User: The target is a Sel1 repeat family protein from Rhodobacterales.

Target sequence: MFRSAATAALLLLPAAPLAADEFGILNPEEGGISRLAENIAVHPDRVGTLCWIAYEVQKGGGKDHVAAAEAMTLCAESGNAPSMILLAHAYENGSGVPKDPAMATGWLRRAAETGYSMGEYHYAVALAKGIGTKADPEAARHWMQRAADHGSRDAVLALSDGLTN

Starting minibinder: MRKFRDRVYEKYPEEARKLHFLMFLIEQEDREARKRGEELDVEEFLERIESEVKEFFKKNPSSDVYQRPEKIIKLVQEVAEEFYAEQ

Predicted starting complex, target first:
Amino acid sequence: MFRSAATAALLLLPAAPLAADEFGILNPEEGGISRLAENIAVHPDRVGTLCWIAYEVQKGGGKDHVAAAEAMTLCAESGNAPSMILLAHAYENGSGVPKDPAMATGWLRRAAETGYSMGEYHYAVALAKGIGTKADPEAARHWMQRAADHGSRDAVLALSDGLTN
Amino acid sequence: MRKFRDRVYEKYPEEARKLHFLMFLIEQEDREARKRGEELDVEEFLERIESEVKEFFKKNPSSDVYQRPEKIIKLVQEVAEEFYAEQ
């Protein structure tokens, strides 16, 4: 039963040492990088840690791209906007996922909708250039302005230099 | 300044670019704590997950090198403590 941990506490056992139970999913034998996505799905209380691990692996660009991209998808689905942007980059380059500009821009849009200035900026660029979506310079200016209002210095510079240049 | 992230960008604009992910984790954890009727302890949260992340890469050395910006994490922690304490 899902409440077995609470029932085990009723057995008057002393606090267990920090052993496999607390860090077990972090051990190579029980999870490691290849099981990040599985562990994110079944350990909601560890999502912060596991998503940080996945983010660092994907950002590093090494041989573990496939496992990291799979985990990053779950983190992006949980609403972590920086994960959405790294995942969009993965789709742009085919890193751990098949290259797919439309999927990439879809994730940039979701990041933009969170109000994350980096997402707003990158989505605005995709709209200006028609990457993974029909070019829409008017929408691009709208999102670039939102990014600038939310602290994106890149967006401020883009507006001052002309959006589509 | 409306959001925690905006405060970090104002105070530490160069360092903030390196910490987007952590700033979002802090905001997400704050929302979850509020759903439980709790106040987020930012220091405890960051120390716990950083310790777990460091232990992961220590035990899984075949992955790419983990870059640990301890100094920069501490700057974000200080801003978060000020920001969330202003309530």

Advisor: All structures and binding effects here are computed, so they are plausible guesses rather than measurements.

User: Binder His20 hydrogen-bonds to and rests against target Tyr116. Does editing histidine 20 to alanine make a poorer binder?

Advisor: No, a better one is predicted, and it becomes the parent sequence. Alanine only grazes target Tyr116 and Met118, but the binder shifts and its Phe56 gains a backbone hydrogen bond with target Ile25. A smaller side chain may allow better seating.

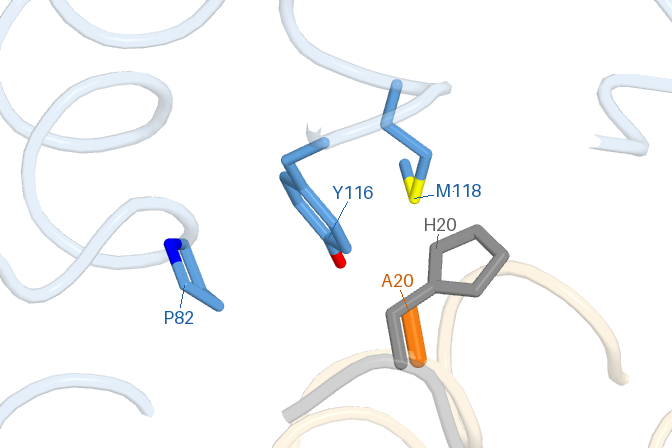
Histidine 20 to alanine, with the old side chain gray, the new one orange, and target Pro82, Tyr116 and Met118 blue. Dashes in these pictures mark polar contacts in a single prediction; the text counts only contacts that most of the models share.

User: Is binding lost with leucine 22 to alanine, isoleucine 49 to leucine and phenylalanine 57 to tyrosine? The first two touch target Trp52, the third Leu26 and Ile53.

Advisor: Yes, predicted binding declines sharply. Alanine still reaches target Trp52, but leucine misses it and tyrosine finds no stable partner. Thinner hydrophobic packing may be responsible.

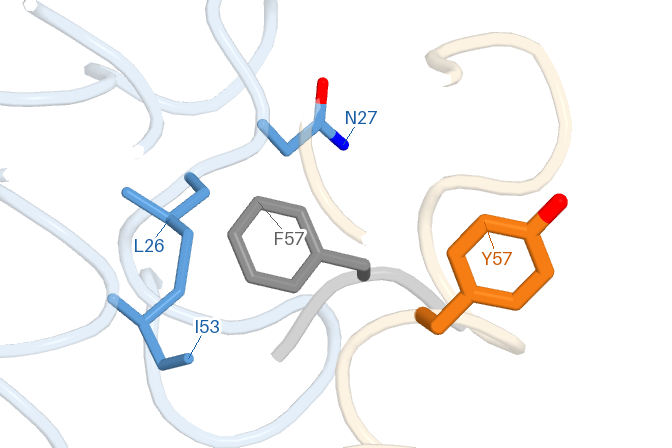
Phenylalanine 57 to tyrosine, near target Leu26 and Ile53.

User: Is arginine 17 to histidine with isoleucine 49 to arginine a downgrade? Binder Arg17 has no lasting contact, while Ile49 meets target Thr49 and Trp52.

Advisor: Yes, a severe predicted downgrade, with no reliable placement. Charge may suit the site beside target Trp52 poorly, though neither edit is isolated.

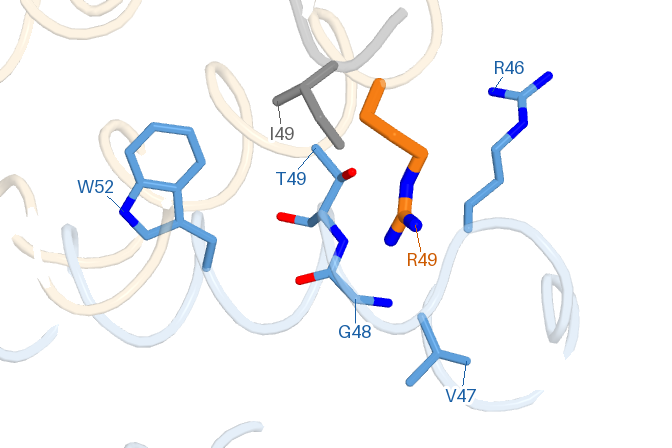
Isoleucine 49 to arginine, overlaid on the earlier pose, near target Thr49 and Trp52.

User: Should editing that unengaged arginine 17 to asparagine be avoided?

Advisor: Yes, modelled binding drops steeply. Asparagine reaches target Met118, but the binder moves and its Phe56 leaves target Ile25, possibly a poor trade.

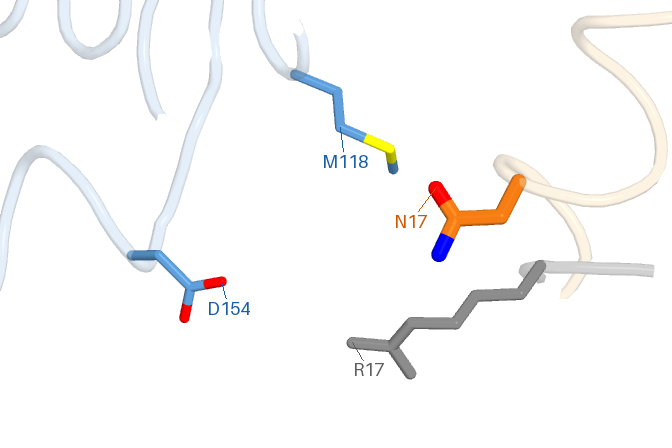
Arginine 17 to asparagine, near target Met118 and Asp154.

User: Do phenylalanine 24 to tyrosine, glutamate 52 to isoleucine and valine 65 to lysine make a poorer binder? Respectively, they touch target Pro82 and Tyr116, Arg46 and Thr49, and Val57.

Advisor: Yes, this candidate is predicted to be much poorer. It has no dependable pose, so contacts cannot single out a cause.

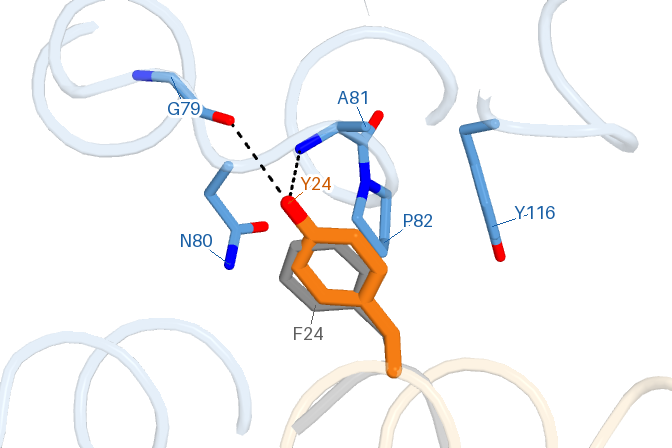
Phenylalanine 24 to tyrosine, near target Ala81, Pro82 and Tyr116.

User: Is binding lost with leucine 22 to lysine and phenylalanine 24 to glutamate? They lie against target Trp52 and Pro82, respectively.

Advisor: Yes, expected binding falls greatly, and no convincing complex forms. These largely nonpolar patches probably disfavor buried charges.

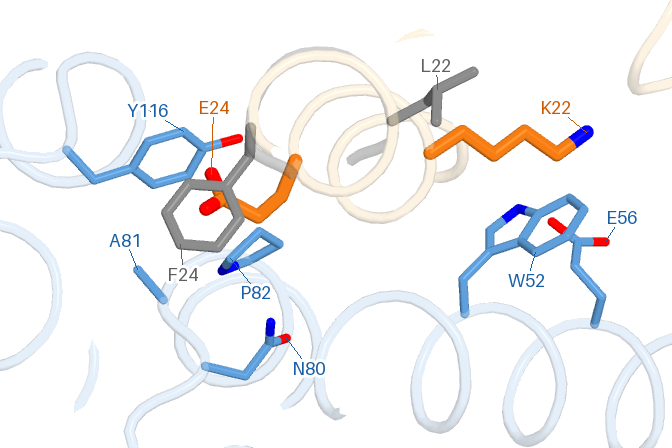
Leucine 22 to lysine and phenylalanine 24 to glutamate, near target Trp52 and Pro82.

User: Are leucine 25 to tyrosine, lysine 59 to alanine and arginine 68 to tyrosine a downgrade? The leucine touches target Gly48 and Trp52, the lysine Glu22 and Phe23, and the arginine salt-bridges Glu56.

Advisor: Yes, a large predicted downgrade. Binder Tyr25 hydrogen-bonds to target Thr49 but leaves Trp52, while binder Ala59 disengages and Tyr68 loses the salt bridge. The losses plausibly outweigh the gain.

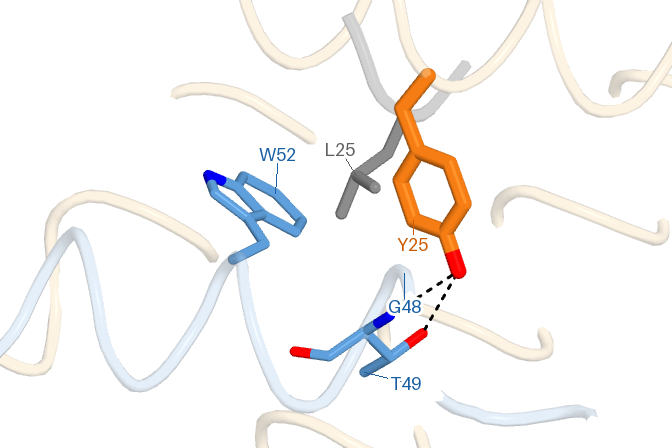
Leucine 25 to tyrosine, near target Gly48, Thr49 and Trp52.

User: Should proline 61 to alanine be avoided? This loop residue has no consistent target contact.

Advisor: Yes, computed binding drops heavily, and placement becomes uncertain. Contacts don't explain it, but proline's rigidity may shape the loop.

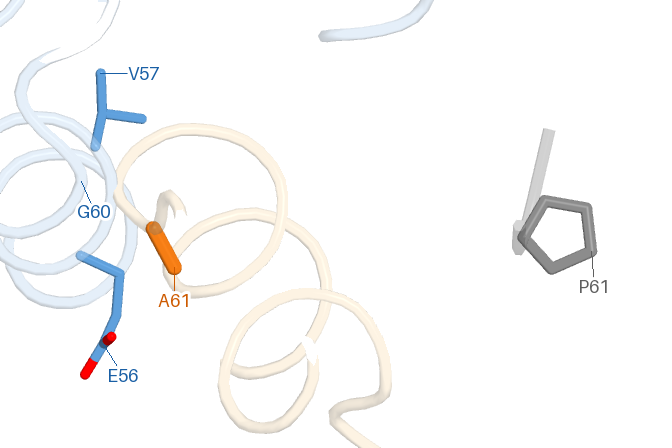
Proline 61 to alanine, overlaid on the earlier pose, with target Val57 and Gly60.

User: Do arginine 2 to phenylalanine and phenylalanine 24 to leucine make a poorer binder? The arginine is unengaged, and the ring covers target Asn80, Ala81, Pro82 and Tyr116.

Advisor: Yes, poorer in the prediction. Binder Phe2 reaches target His150 and Gly151, but the leucine touches only target Pro82 and Met118. That patch may prefer a broad ring.

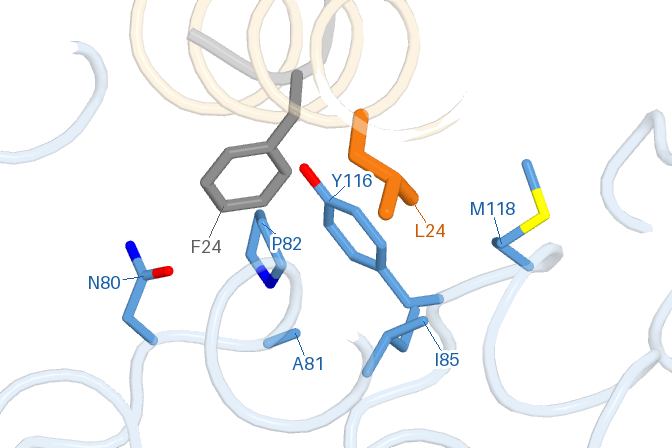
Phenylalanine 24 to leucine, near target Pro82, Tyr116 and Met118.

User: Is binding lost with glutamate 10 to aspartate, in the first helix and without a regular target partner?

Advisor: Yes, predicted binding declines. Aspartate also lacks a partner, yet the binder shifts, perhaps because aspartate favors helices less.

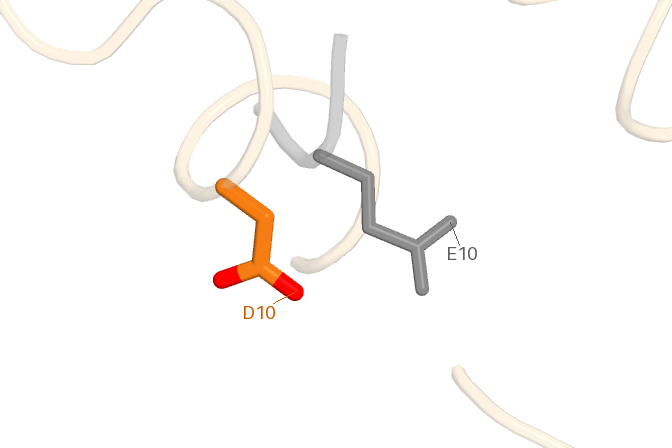
Glutamate 10 to aspartate, with no target residue close enough to draw.

User: Is leucine 22 to methionine, against target Trp52, a downgrade?

Advisor: Yes, a major one as modelled. Methionine keeps that contact, but binder Ile49 loses it and binder Phe24 leaves target Tyr116. Leucine's branched shape may help set the pose.

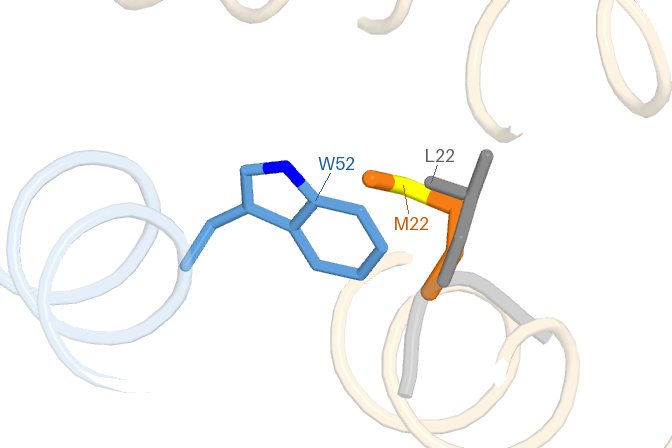
Leucine 22 to methionine, beside target Trp52.

User: Should valine 53 to leucine with lysine 58 to histidine be avoided? The valine touches target Ile53, and the lysine meets target Asp21, Phe23 and Gly24.

Advisor: Not necessarily; the pair is predicted to be neutral, and the parent sequence stays. Leucine retains target Ile53 while histidine merely brushes Gly24, suggesting the lysine's contacts are dispensable.

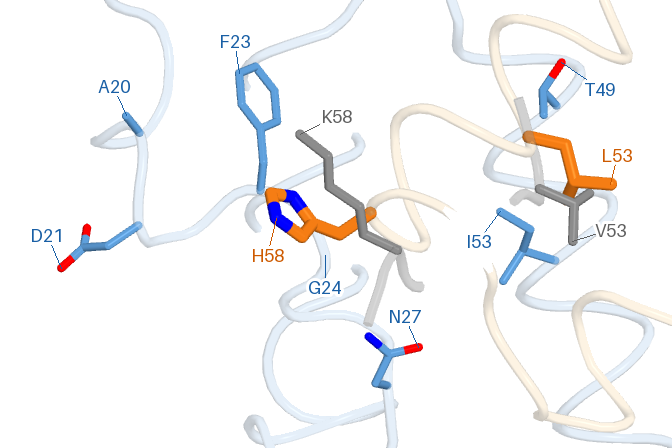
Valine 53 to leucine and lysine 58 to histidine, near target Ile53 and Gly24.

User: Do alanine 20 to asparagine, phenylalanine 24 to tyrosine and glutamate 52 to glutamine make a poorer binder? The alanine skims target Tyr116, the ring covers the Pro82 patch, and the glutamate meets Arg46 and Thr49.

Advisor: No, this candidate is predicted to bind better and becomes the parent sequence. Tyrosine adds a hydrogen bond to target Ala81's backbone, while asparagine and glutamine keep their predecessors' contacts. The hydroxyl may help, but the pose also shifts and no edit is isolated.

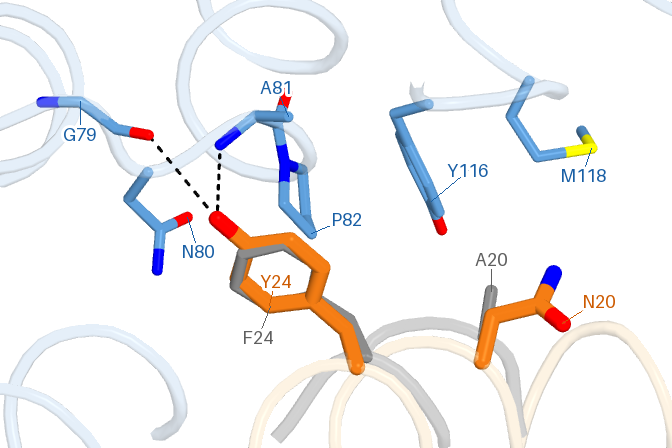
Alanine 20 to asparagine and phenylalanine 24 to tyrosine, near target Ala81 and Tyr116.

User: Is binding lost with glutamate 55 to tyrosine and phenylalanine 56 to methionine? The glutamate salt-bridges target Arg46, and the ring nestles among target residues including Ile33, Leu36, Leu50 and Ile53.

Advisor: Yes, computed binding declines. Tyrosine holds no contact, and methionine reaches only target Pro28 and Ile53, probably leaving that hydrophobic pocket underfilled.

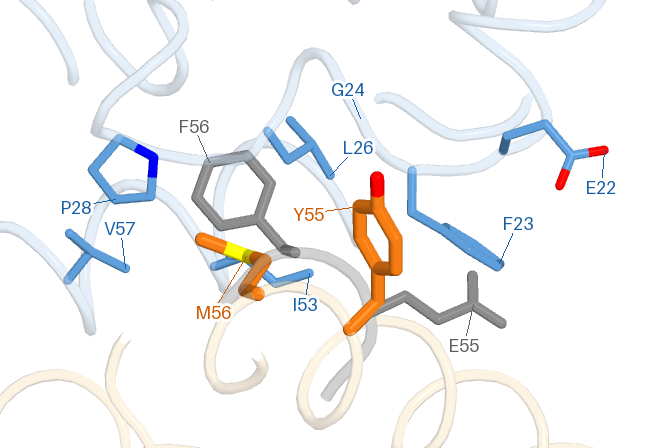
Glutamate 55 to tyrosine and phenylalanine 56 to methionine, near target Pro28 and Ile53, with the old binder overlaid on the new pose.

User: Are phenylalanine 56 to leucine, lysine 59 to tryptophan and valine 65 to phenylalanine a downgrade? The ring fills that pocket, the lysine grazes target Glu22, and the valine touches target Val57.

Advisor: Yes, a steep predicted downgrade. Tryptophan meets target Arg46, but leucine scarcely reaches Thr49 and Ile53, and binder Phe65 disengages. Lost nonpolar packing is a likely cause.

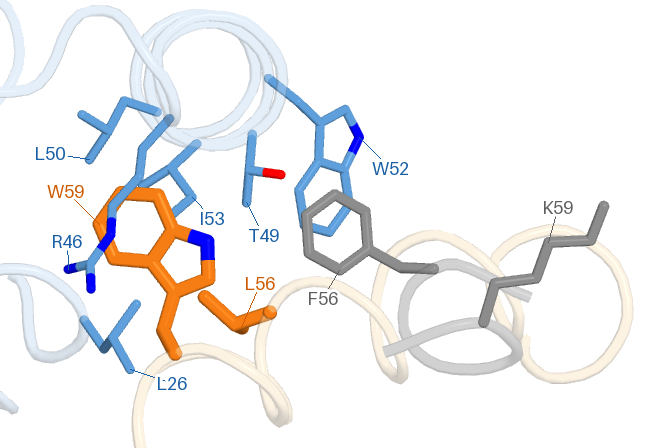
Phenylalanine 56 to leucine and lysine 59 to tryptophan, near target Arg46 and Ile53, with the old binder overlaid on the new pose.

User: Should asparagine 20 to histidine with valine 65 to alanine be avoided? The asparagine skims target Tyr116 and Met118, and the valine rests on target Val57.

Advisor: Yes, expected binding drops sharply. Histidine hydrogen-bonds to target Tyr116 again, but alanine loses its contact, and binder Tyr24's hydrogen bond and Glu55's salt bridge disappear. Either edit could be unseating the binder.

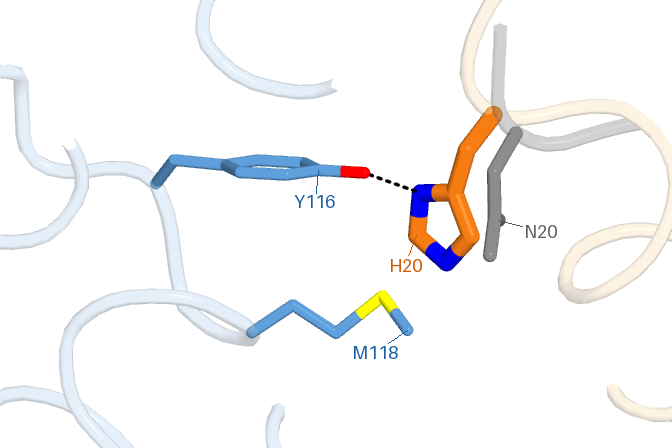
Asparagine 20 to histidine, near target Tyr116 and Met118.

User: Does isoleucine 49 to threonine, against target Trp52, make a poorer binder?

Advisor: Yes, far poorer as modelled. Threonine touches target Thr49 and Trp52, but the binder shifts, losing that same hydrogen bond and salt bridge. Isoleucine's shape and nonpolar character both seem to matter.

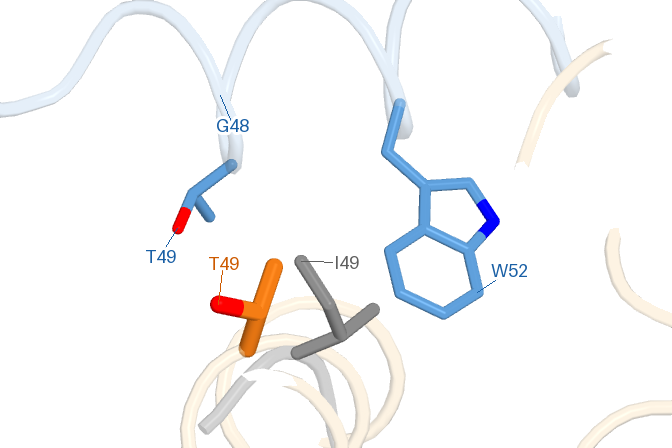
Isoleucine 49 to threonine, near target Thr49 and Trp52.

User: Is binding lost with lysine 58 to alanine and proline 69 to leucine? The lysine touches target Phe23, the proline target Trp52 and Glu56.

Advisor: No, predicted binding improves, and both edits enter the parent sequence. Alanine gives up its contact, while leucine keeps proline's partners and adds target Ile53. Fuller hydrophobic coverage may help, though the edits come together.

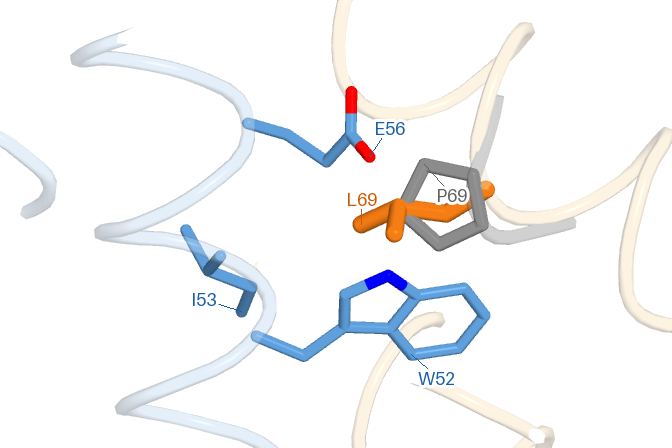
Proline 69 to leucine, near target Trp52, Ile53 and Glu56.

User: Which candidate is best overall?

Advisor: That one, predicted to bind far better than the start. It carries Asn20, Tyr24, Gln52, Ala58 and Leu69.

Final sequence: MRKFRDRVYEKYPEEARKLNFLMYLIEQEDREARKRGEELDVEEFLERIESQVKEFFAKNPSSDVYQRLEKIIKLVQEVAEEFYAEQ

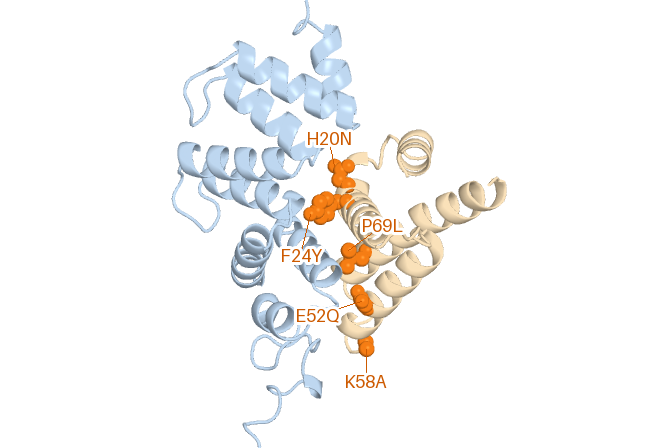
The final complex, with the target pale blue, the binder pale orange and side chains changed from the start as orange spheres.

User: What does this target want from a binder?

Advisor: The predictions favor a hydrophobic collar around target Trp52, built from binder Phe21, Leu22, Leu25, Ile49, Leu69, Ile72 and Ile73. They also favor aromatic anchors: binder Phe56 among target Ile33, Leu36, Leu50 and Ile53, and binder Tyr24 on target Pro82 and Tyr116, hydrogen-bonded to Ala81. Around these, binder Gln52, Glu55 and Arg68 make polar contacts with target Thr49, Arg46 and Glu56, respectively.

They favor alanine or asparagine over histidine at binder position 20, and disfavor charging or reshaping Leu22 and Ile49. Candidates lacking either anchor ring fare worse. Binder Glu10, Arg17 and Pro61 are also best kept, since edits there weaken predicted binding even though they have no stable target contacts.